# A nanobody against 5-formyltetrahydrofolate cyclo-ligase

Let's begin with a glutamate. It sits at the end of a helix in our target, 5-formyltetrahydrofolate cyclo-ligase from Eubacteriales, and our starting nanobody gathers its CDR2 loop around it. Every structure here is computed, and every verdict rests on a prediction about the interface, with no affinity measured.

Here is the target: MENKKEIRKQMKAYRAGLKTEKKKQMDQAILTHFFEIERVQNAQHFFVYTSFGTEIDTISLIKMLWKEGRHVYVPKVNGREMDFYEITSMQNLKKGYRDILEPIDTLLPVHGISGIMVMPGLAFDRMGHRIGYGGGFYDRYIASQKNSLYKVAFAYYKQVFSKITVQEHDQTADCIVTECETIMQDT

And here is the starting binder: QVQLQESGGGLVQAGGSLRLSCTASGRSFRLYAMGWFRQAPGKDREFVAAISMGGFRTDNAGSVKGRFTISRDNAKNTVYLQMNSLKPEDTAVYYCAAGFLTADWEEEKFDYWGQGTQVTVSS

Co-folded model of the target and the binder:
């Protein structure tokens, strides 16, 4: 049906072609739609990726969450595993591989915290299926947690397809937030 | 567009209490930080208190700390200012203000303003 490698290549090219001003406007619209979600408005704990390159801007989201008095947890990859660490300021982050921001080495990972998880990805469908970067880190992390995580995918509208092929163990998003709309999973 | 309506002002004796309310009309009240400002005759408008859109953070001006409490009820699109231990220097017109997706309490970050309600504290 679809070729994941070709889809990833096409979606990376789409994001790379976005002009700075249009990307800024689209990212702001995504942020607005995100906070319109009632569950997000009431949540205290947020698991948020640290955006890099052409990814949807989450650094602005992290700063807003701190100013709102909410708790922010960001990922760090350690070998084959990914853990989340609470950060309370930009000083808790360091530049890692390819200047991607990651938690400083003195922080300890968190466990047993329920909240909102903001998921990255390259392609999605309207049922919440997701094609990530190919490492499986989010799928494994979510499967390892006993706590409830409400999974919100950030995507540009062009990254949303009618249907994509997924594997049995792939995690789905509970909703997808785009610059055009929020796609909620009713079932 | 947000329209704000203050109520609950009036005359009160020093040491007394008063509760101001501000009801918002329009969409997306929950996306606004809410604030109270006041202006005494012949003075500049000054910050009194603010509450974040989620309600998890509140701040008060030093002059009202421990006496005034801001709160919000998102189901009723209403923000409150509970004013206790009132002093004559609290006499002012009190304004409700709304700032879209802001957590900075500077006056210019608030996009929408009510008409104000008079609070007068007699000695």
């Amino acid at each position: 049906m679809e070729n994941k490698k070709e889809i990833r290549k096409q979606m990376k090219a789409y994001r790379a072609g976005l002009k700075t001003e249009k990307k800024k406007q689209m990212d702001q619209a995504i942020l607005t739609h995100f906070f319109e979600i009632e569950r997000v408005q009431n949540a205290q704990h947020f698991f948020v990726y640290t955006s890099f390159g052409t990814e949807i801007d989450t650094i602005s989201l992290i700063k807003m969450l701190w100013k709102e008095g909410r708790h922010v947890y960001v990922p760090k990859v350690n070998g084959r595993e990914m853990d989340f660490y609470e950060i309370t300021s930009m000083q808790n982050l360091k530049k890692g591989y390819r200047d991607i921001l990651e938690p400083i080495d003195t922080l300890l990972p968190v466990h047993g915290i329920s909240g909102i998880m903001v998921m990255p990805g390259l392609a999605f469908d309207r049922m919440g299926h997701r094609i990530g970067y190919g490492g499986g880190f989010y799928d494994r992390y979510i499967a390892s947690q006993k706590n409830s995580l409400y999974k919100v995918a950030f995507a540009y509208y062009k990254q949303v397809f009618s249907k994509i092929t997924v594997q049995e163990h792939d995690q789905t998003a509970d909703c997808i937030v785009t610059e055009c709309e929020t796609i909620m999973q009713d079932t | 567009q947000v329209q704000l309506q203050e109520s609950g002002g009036g005359l009160v004796q020093a040491g007394g209490s008063l509760r101001l309310s501000c009801t918002a009309s329009g969409r997306s009240f929950r996306l606004y930080a809410m604030g109270w400002f006041r202006q005494a005759p012949g003075k500049d408008r000054e910050f009194v208190a603010a509450i974040s859109m989620g309600g998890f953070r509140t701040d008060n001006a030093g002059s009202v700390k421990g006496r005034f409490t801001i709160s919000r009820d998102n189901a009723k699109n209403t923000v409150y200012l509970q004013m206790n231990s009132l002093k004559p220097e609290d006499t002012a017109v009190y304004y409700c203000a709304a700032g879209f997706l802001t957590a900075d309490w500077e006056e210019e970050k608030f996009d929408y303003w009510g008409q104000g309600t008079q609070v007068t504290v007699s000695s």

We number sequentially along each chain, without an antibody scheme. Our glutamate is the target's Glu68. Nearby are Thr32, Phe35, Glu36, Gln41, Met64 and Lys67 in helices, and Gln44 and Arg70 in loops. Mutations are always in the binder, and each variant is built on the current lead and compared with it.

## The helical face

We start with Gly54 to Asp and Leu101 to Phe. The glycine's backbone hydrogen-bonds to target Glu68, and the leucine rests against target Thr32 and Phe35. With these in place, the binder is predicted to bind far worse. No reliable pose emerges. An acid beside Glu68 may be repelled, or the ring may be too bulky.

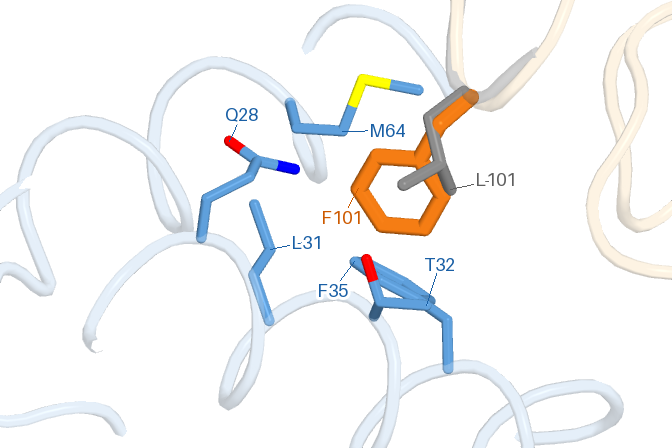
Leu101 to Phe, laid onto the lead's pose near target Thr32 and Phe35, with the old side chain gray, the new one orange and target residues blue. Only one of the repeated predictions is pictured each time, with dashes for its possible hydrogen bonds; only those that persist from model to model count as bonds in the text.

Next come Leu31 to Phe and Phe100 to Tyr. The leucine lies on target Phe35 and Glu36, while Phe100 grazes Thr32. The computed verdict is detrimental. Tyr100 gains a hydrogen bond to target Glu36, and binder Arg57 and Ala103 gain packing, but Phe31 shifts to target Gln41. Perhaps those gains cannot replace a leucine against Phe35.

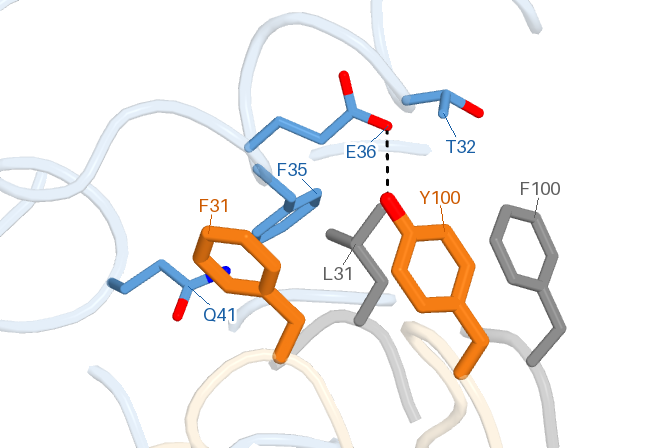
Leu31 to Phe and Phe100 to Tyr, with target Thr32, Phe35, Glu36 and Gln41.

Now take Gly99 to Ala and Thr102 to Asn, both in CDR3. The glycine has no steady contact, and the threonine only brushes target Met64 and Glu68. This variant is predicted to bind better, and it becomes the current lead. Ala99 also stays off the target and Asn102 skims Met64, while binder Ser52 gains a hydrogen bond to Glu68's backbone. The mutated residues' contacts don't explain the gain, though alanine might stiffen the loop.

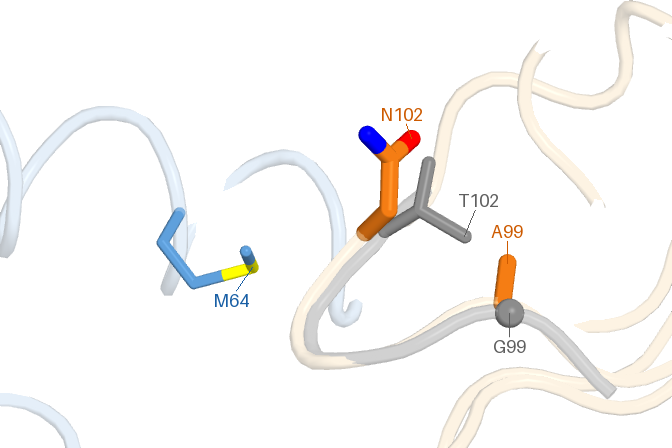
Gly99 to Ala and Thr102 to Asn, with target Met64.

We try Arg30 to Tyr with Leu101 to Tyr. The arginine hydrogen-bonds to and leans on target Gln41, and the leucine covers Thr32 and Phe35. With both tyrosines, the binder is expected to bind far worse, and it finds no convincing placement. Once again a ring at 101 accompanies a collapse, suggesting limited room, although losing the arginine could also matter.

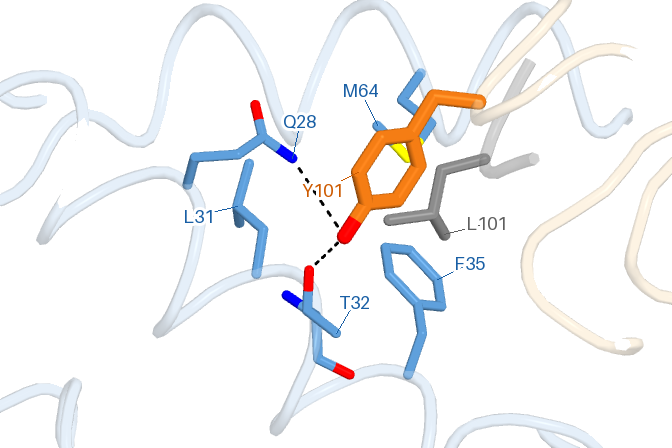
Leu101 to Tyr, with target Gln28, Thr32, Phe35 and Met64.

## The target's loops and Lys67

Consider Phe56 to Tyr with Phe100 to Tyr. Phe56 spreads across target Asn42, Ala43, Gln44, Gly69 and Arg70, and Phe100 just reaches Thr32. The prediction comes back unfavorable. Tyr56 hydrogen-bonds to Asn42's backbone but no longer packs against Asn42 or Ala43, and Tyr100 still only grazes Thr32. The hydroxyls may cost more to pull out of water than they repay.

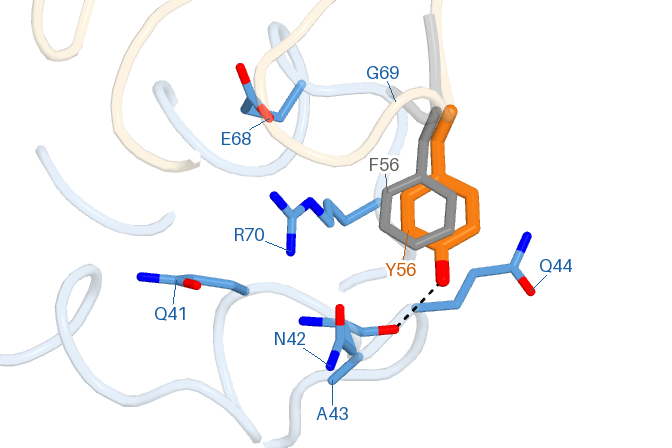
Phe56 to Tyr, with target Asn42, Ala43, Gln44, Gly69 and Arg70.

Then we have Arg57 to Tyr and Asn102 to Leu. The arginine hydrogen-bonds to the backbone of target Lys67, and the asparagine skims Met64. This variant is predicted to bind far worse, with no dependable pose. A rigid ring may be unable to reach that backbone as arginine does, though the leucine remains a suspect.

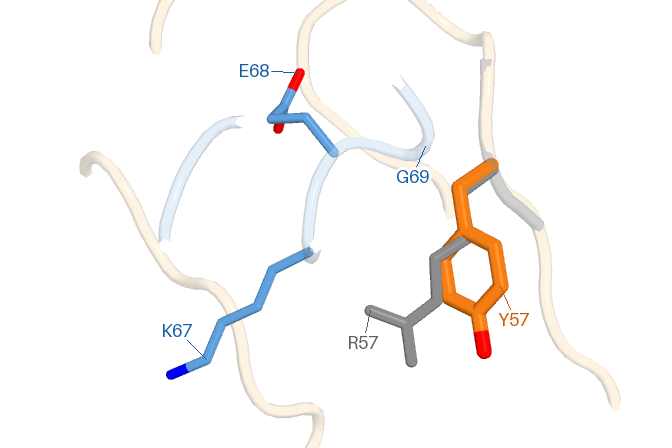
Arg57 to Tyr, laid onto the lead's pose beside target Lys67, Glu68 and Gly69.

Here are Phe56 to Leu and Leu101 to Ile, changing the ring on the target's loops and the leucine on its Thr32 and Phe35. With this pair, modelled binding is far worse, and the placement becomes uncertain. Both residues stay hydrophobic, so shape probably matters: leucine lacks a flat face, and isoleucine branches closer to the backbone.

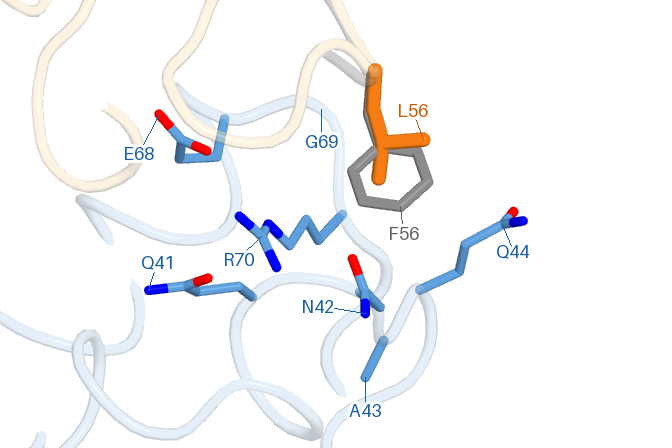
Phe56 to Leu, laid onto the lead's pose among target Asn42, Gln44 and Arg70.

We move to Ser52 to Asp and Arg57 to Lys. The serine touches target Glu68 and hydrogen-bonds to its backbone, as the arginine does to Lys67's. The computed verdict is strongly detrimental. No trustworthy complex appears. Aspartate plausibly repels Glu68, and lysine keeps arginine's charge without its hydrogen-bonding geometry.

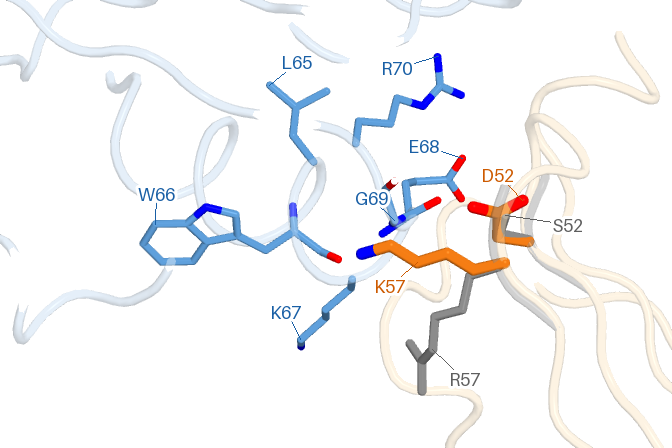
Ser52 to Asp and Arg57 to Lys, laid onto the lead's pose by target Lys67 and Glu68.

## Around Glu36 and Glu68

Now Leu31, on target Phe35 and Glu36, goes to Arg, and Ser52, on Glu68, goes to Thr. This variant is predicted to bind worse. Arg31 forms a salt bridge with Glu36, and binder Phe100 settles onto Thr32. But position 31 leaves Phe35, Thr52 keeps only packing, binder Arg30 stops packing on Gln41, and binder Met53 and Gly54 lose their backbone bonds to Glu68. The salt bridge seems a poor trade.

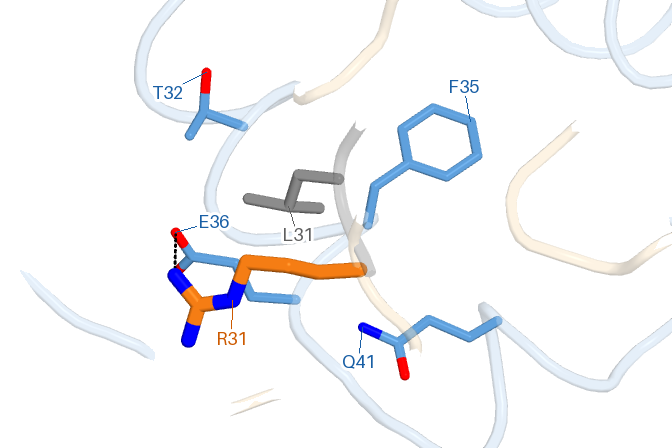
Leu31 to Arg, with target Thr32, Phe35, Glu36 and Gln41.

At the same positions, with the same starting contacts, we try Leu31 to His and Ser52 to Tyr. With these in place, the binder is expected to bind far worse, and no pose is credible. Histidine may be too polar for target Phe35, and tyrosine may crowd Glu68.

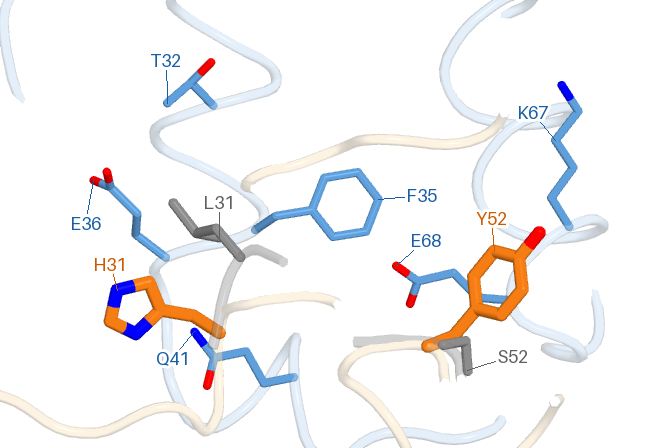
Leu31 to His and Ser52 to Tyr, with target Phe35, Glu36, Lys67 and Glu68.

Next, Ser52 to Thr joins Phe56 to Asn, altering the serine at target Glu68 and the ring across the target's loops. The prediction is heavily unfavorable. Thr52 again packs without the hydrogen bond, and binder Phe100 gains Thr32. Asn56 hydrogen-bonds to target Gln44 but gives up all the ring's packing, which is the likelier cause.

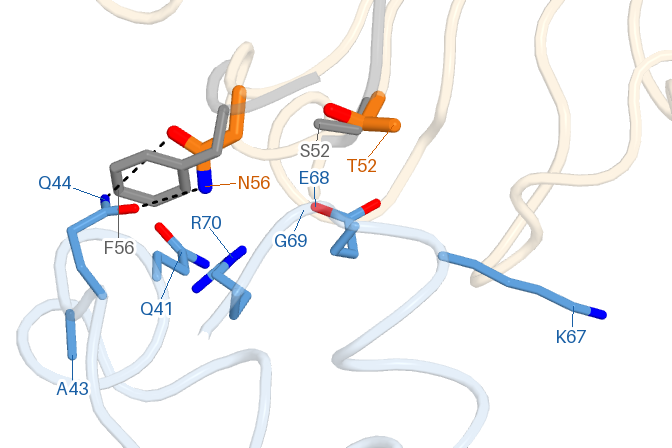
Phe56 to Asn and Ser52 to Thr, with target Gln44, Glu68 and Arg70.

Take Arg30 to Lys with Ser52 to Val. The arginine holds target Gln41 through packing and a hydrogen bond, and the serine does likewise at Glu68. This variant is predicted to bind better, and it takes over as the current lead. Lys30 lies against Glu36 and Gln41, hydrogen-bonding to Glu36's backbone and, through its own backbone, to Gln41. Val52 simply packs against Glu68, and binder Phe56 loses Gly69. Lysine's wider grip may help, but neither mutation is isolated. Serine's hydrogen bond appears dispensable here.

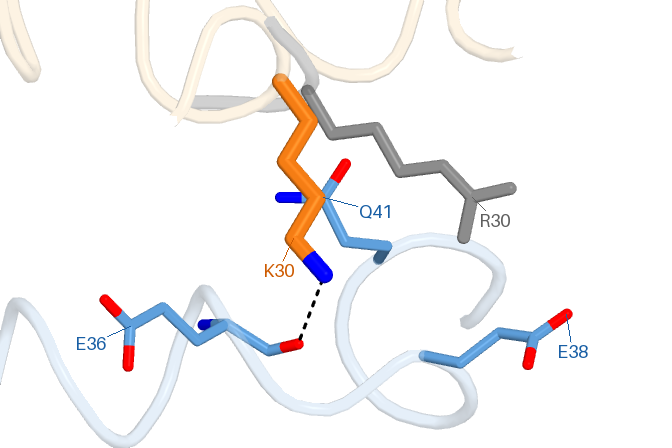
Arg30 to Lys, with target Glu36, Glu38 and Gln41.

## CDR2 and its neighbors

We turn to Phe56 to Leu with Asp104 to Arg. The ring now rests on target Gln44 and Arg70, and the aspartate forms a salt bridge with Lys67. With these mutations, predicted binding is worse. Leu56 keeps only Arg70, and Arg104 hardly reaches Lys67, as we might expect of like charges. Leu56 can evidently keep a pose, which casts suspicion on its earlier partner, Ile101, although the lead has since changed.

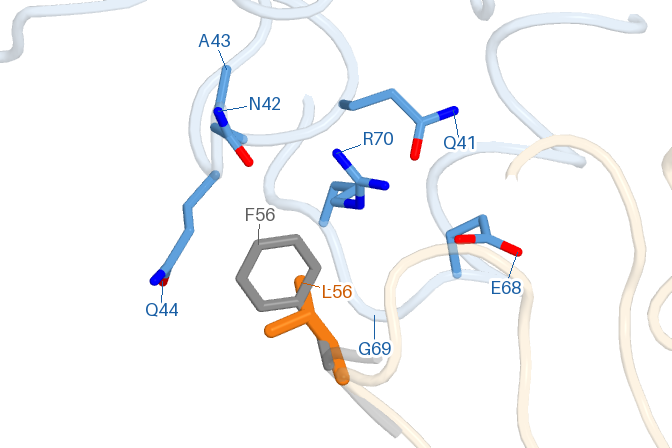
Phe56 to Leu, with target Gln44 and Arg70.

Now come Phe56 to His and Arg57 to Pro. The ring covers target Gln44 and Arg70, while the arginine both lies along Lys67 and bonds to its backbone. The computed verdict is sharply detrimental, with no settled pose. Proline cannot donate that bond and may bend CDR2, and histidine offers a smaller, more polar face.

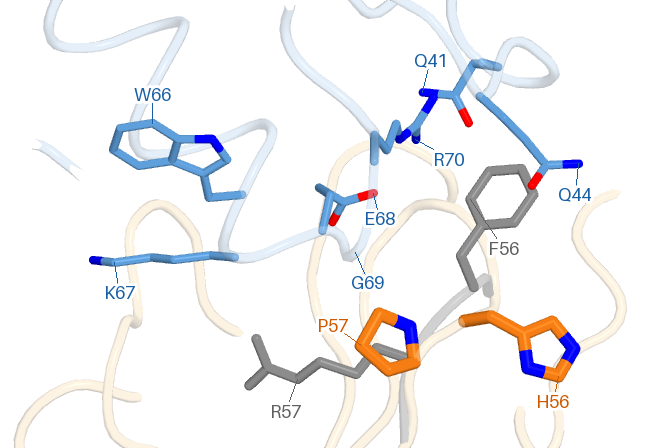
Phe56 to His and Arg57 to Pro, laid onto the lead's pose near target Gln44, Lys67 and Arg70.

Consider Leu31 to Ala and Gly54 to Ala. The leucine sits on target Phe35 and Glu36, and the glycine's backbone bonds to Glu68. This variant is predicted to bind far worse and cannot be placed reliably. Ala31 may be too short, or position 54 may need a backbone shape that favors glycine.

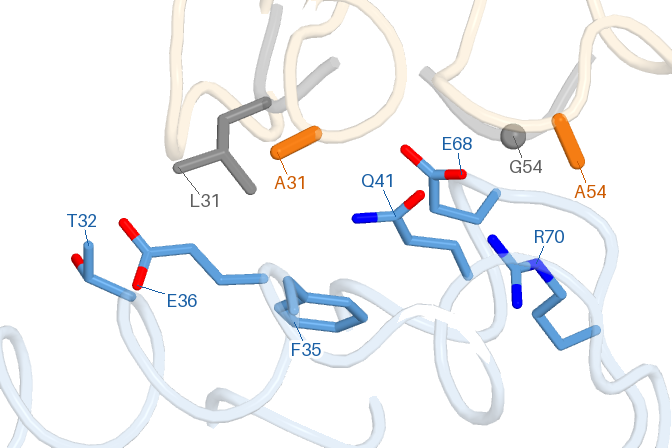
Leu31 to Ala and Gly54 to Ala, with target Phe35, Glu36 and Glu68.

Arg57 to Tyr and Asp104 to Tyr change the residues that meet target Lys67 through a backbone hydrogen bond and a salt bridge. With both in place, the binder is expected to bind far worse. No clear pose survives, plausibly because both polar holds on the lysine are gone.

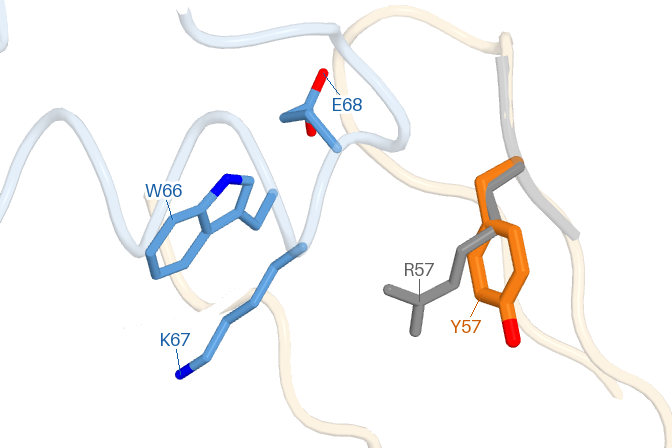
Arg57 to Tyr, with target Trp66, Lys67 and Glu68.

We pair Met53 to Trp with Arg57 to Tyr. The methionine spans target Phe35 and Glu68, bonding to the latter through its backbone, and the arginine holds Lys67. The prediction is strongly unfavorable, and the pose is unresolved. Tryptophan may be too large, but Tyr57 has accompanied the same result before and could suffice.

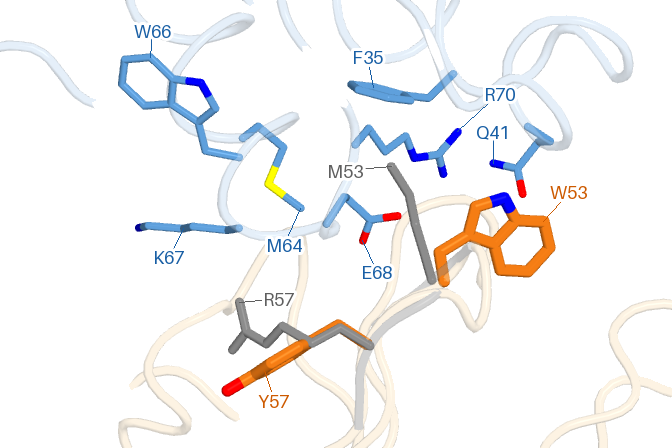
Met53 to Trp and Arg57 to Tyr, laid onto the lead's pose by target Phe35, Lys67 and Glu68.

Here we have Val52 to Asp and Asn102 to Phe. The valine rests against target Glu68, and the asparagine brushes Met64. This variant is predicted to bind far worse, again without a believable pose. Repulsion from Glu68 would fit both Asp52 variants, though a bulky Phe102 could contribute.

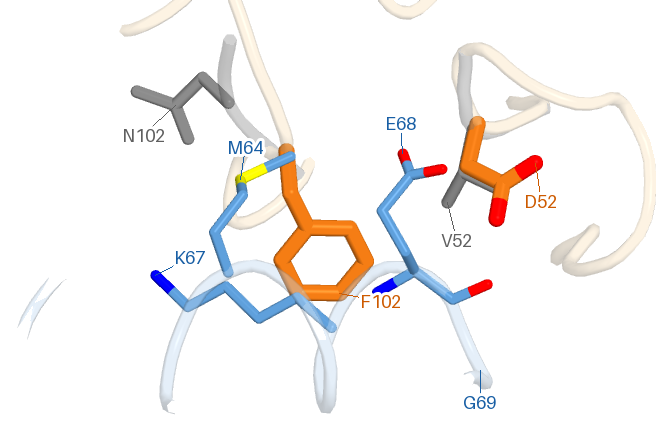
Val52 to Asp and Asn102 to Phe, laid onto the lead's pose near target Met64 and Glu68.

## The whole interface

The best design overall carries Arg30 to Lys, Ser52 to Val, Gly99 to Ala and Thr102 to Asn. It is predicted to bind far better than the start, and its modelled interface is confident.

Here is its sequence: QVQLQESGGGLVQAGGSLRLSCTASGRSFKLYAMGWFRQAPGKDREFVAAIVMGGFRTDNAGSVKGRFTISRDNAKNTVYLQMNSLKPEDTAVYYCAAAFLNADWEEEKFDYWGQGTQVTVSS

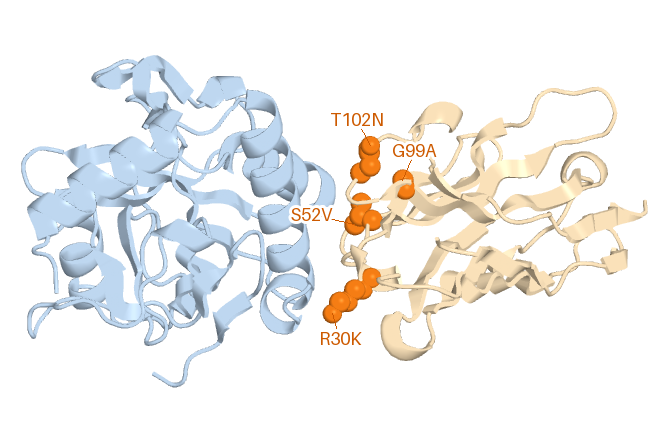
The final complex, with the target pale blue, the binder pale orange and the side chains that differ from the start as orange spheres.

So what does this target want? Our mutations come in pairs, so single-position lessons are inferences. The predictions favor a hydrophobic cover over target Phe35, supplied by binder Leu31, Met53 and Leu101, with Phe100 on neighboring Thr32. At target Glu68, they favor backbone hydrogen bonds from Met53 and Gly54, beside a small neutral residue such as Val52.

Around that center, they favor binder Lys30 at target Glu36 and Gln41, the flat ring of Phe56 on Gln44 and Arg70, and Arg57 with the acidic Asp104 at Lys67. Ala99 and Asn102 belong to the favored combination despite making little contact.

The predictions argue against acids beside Glu68, rings at binder positions 31, 52, 57 and 101, and any side chain at 54. Above all, they discourage giving up broad packing to gain a hydrogen bond or salt bridge.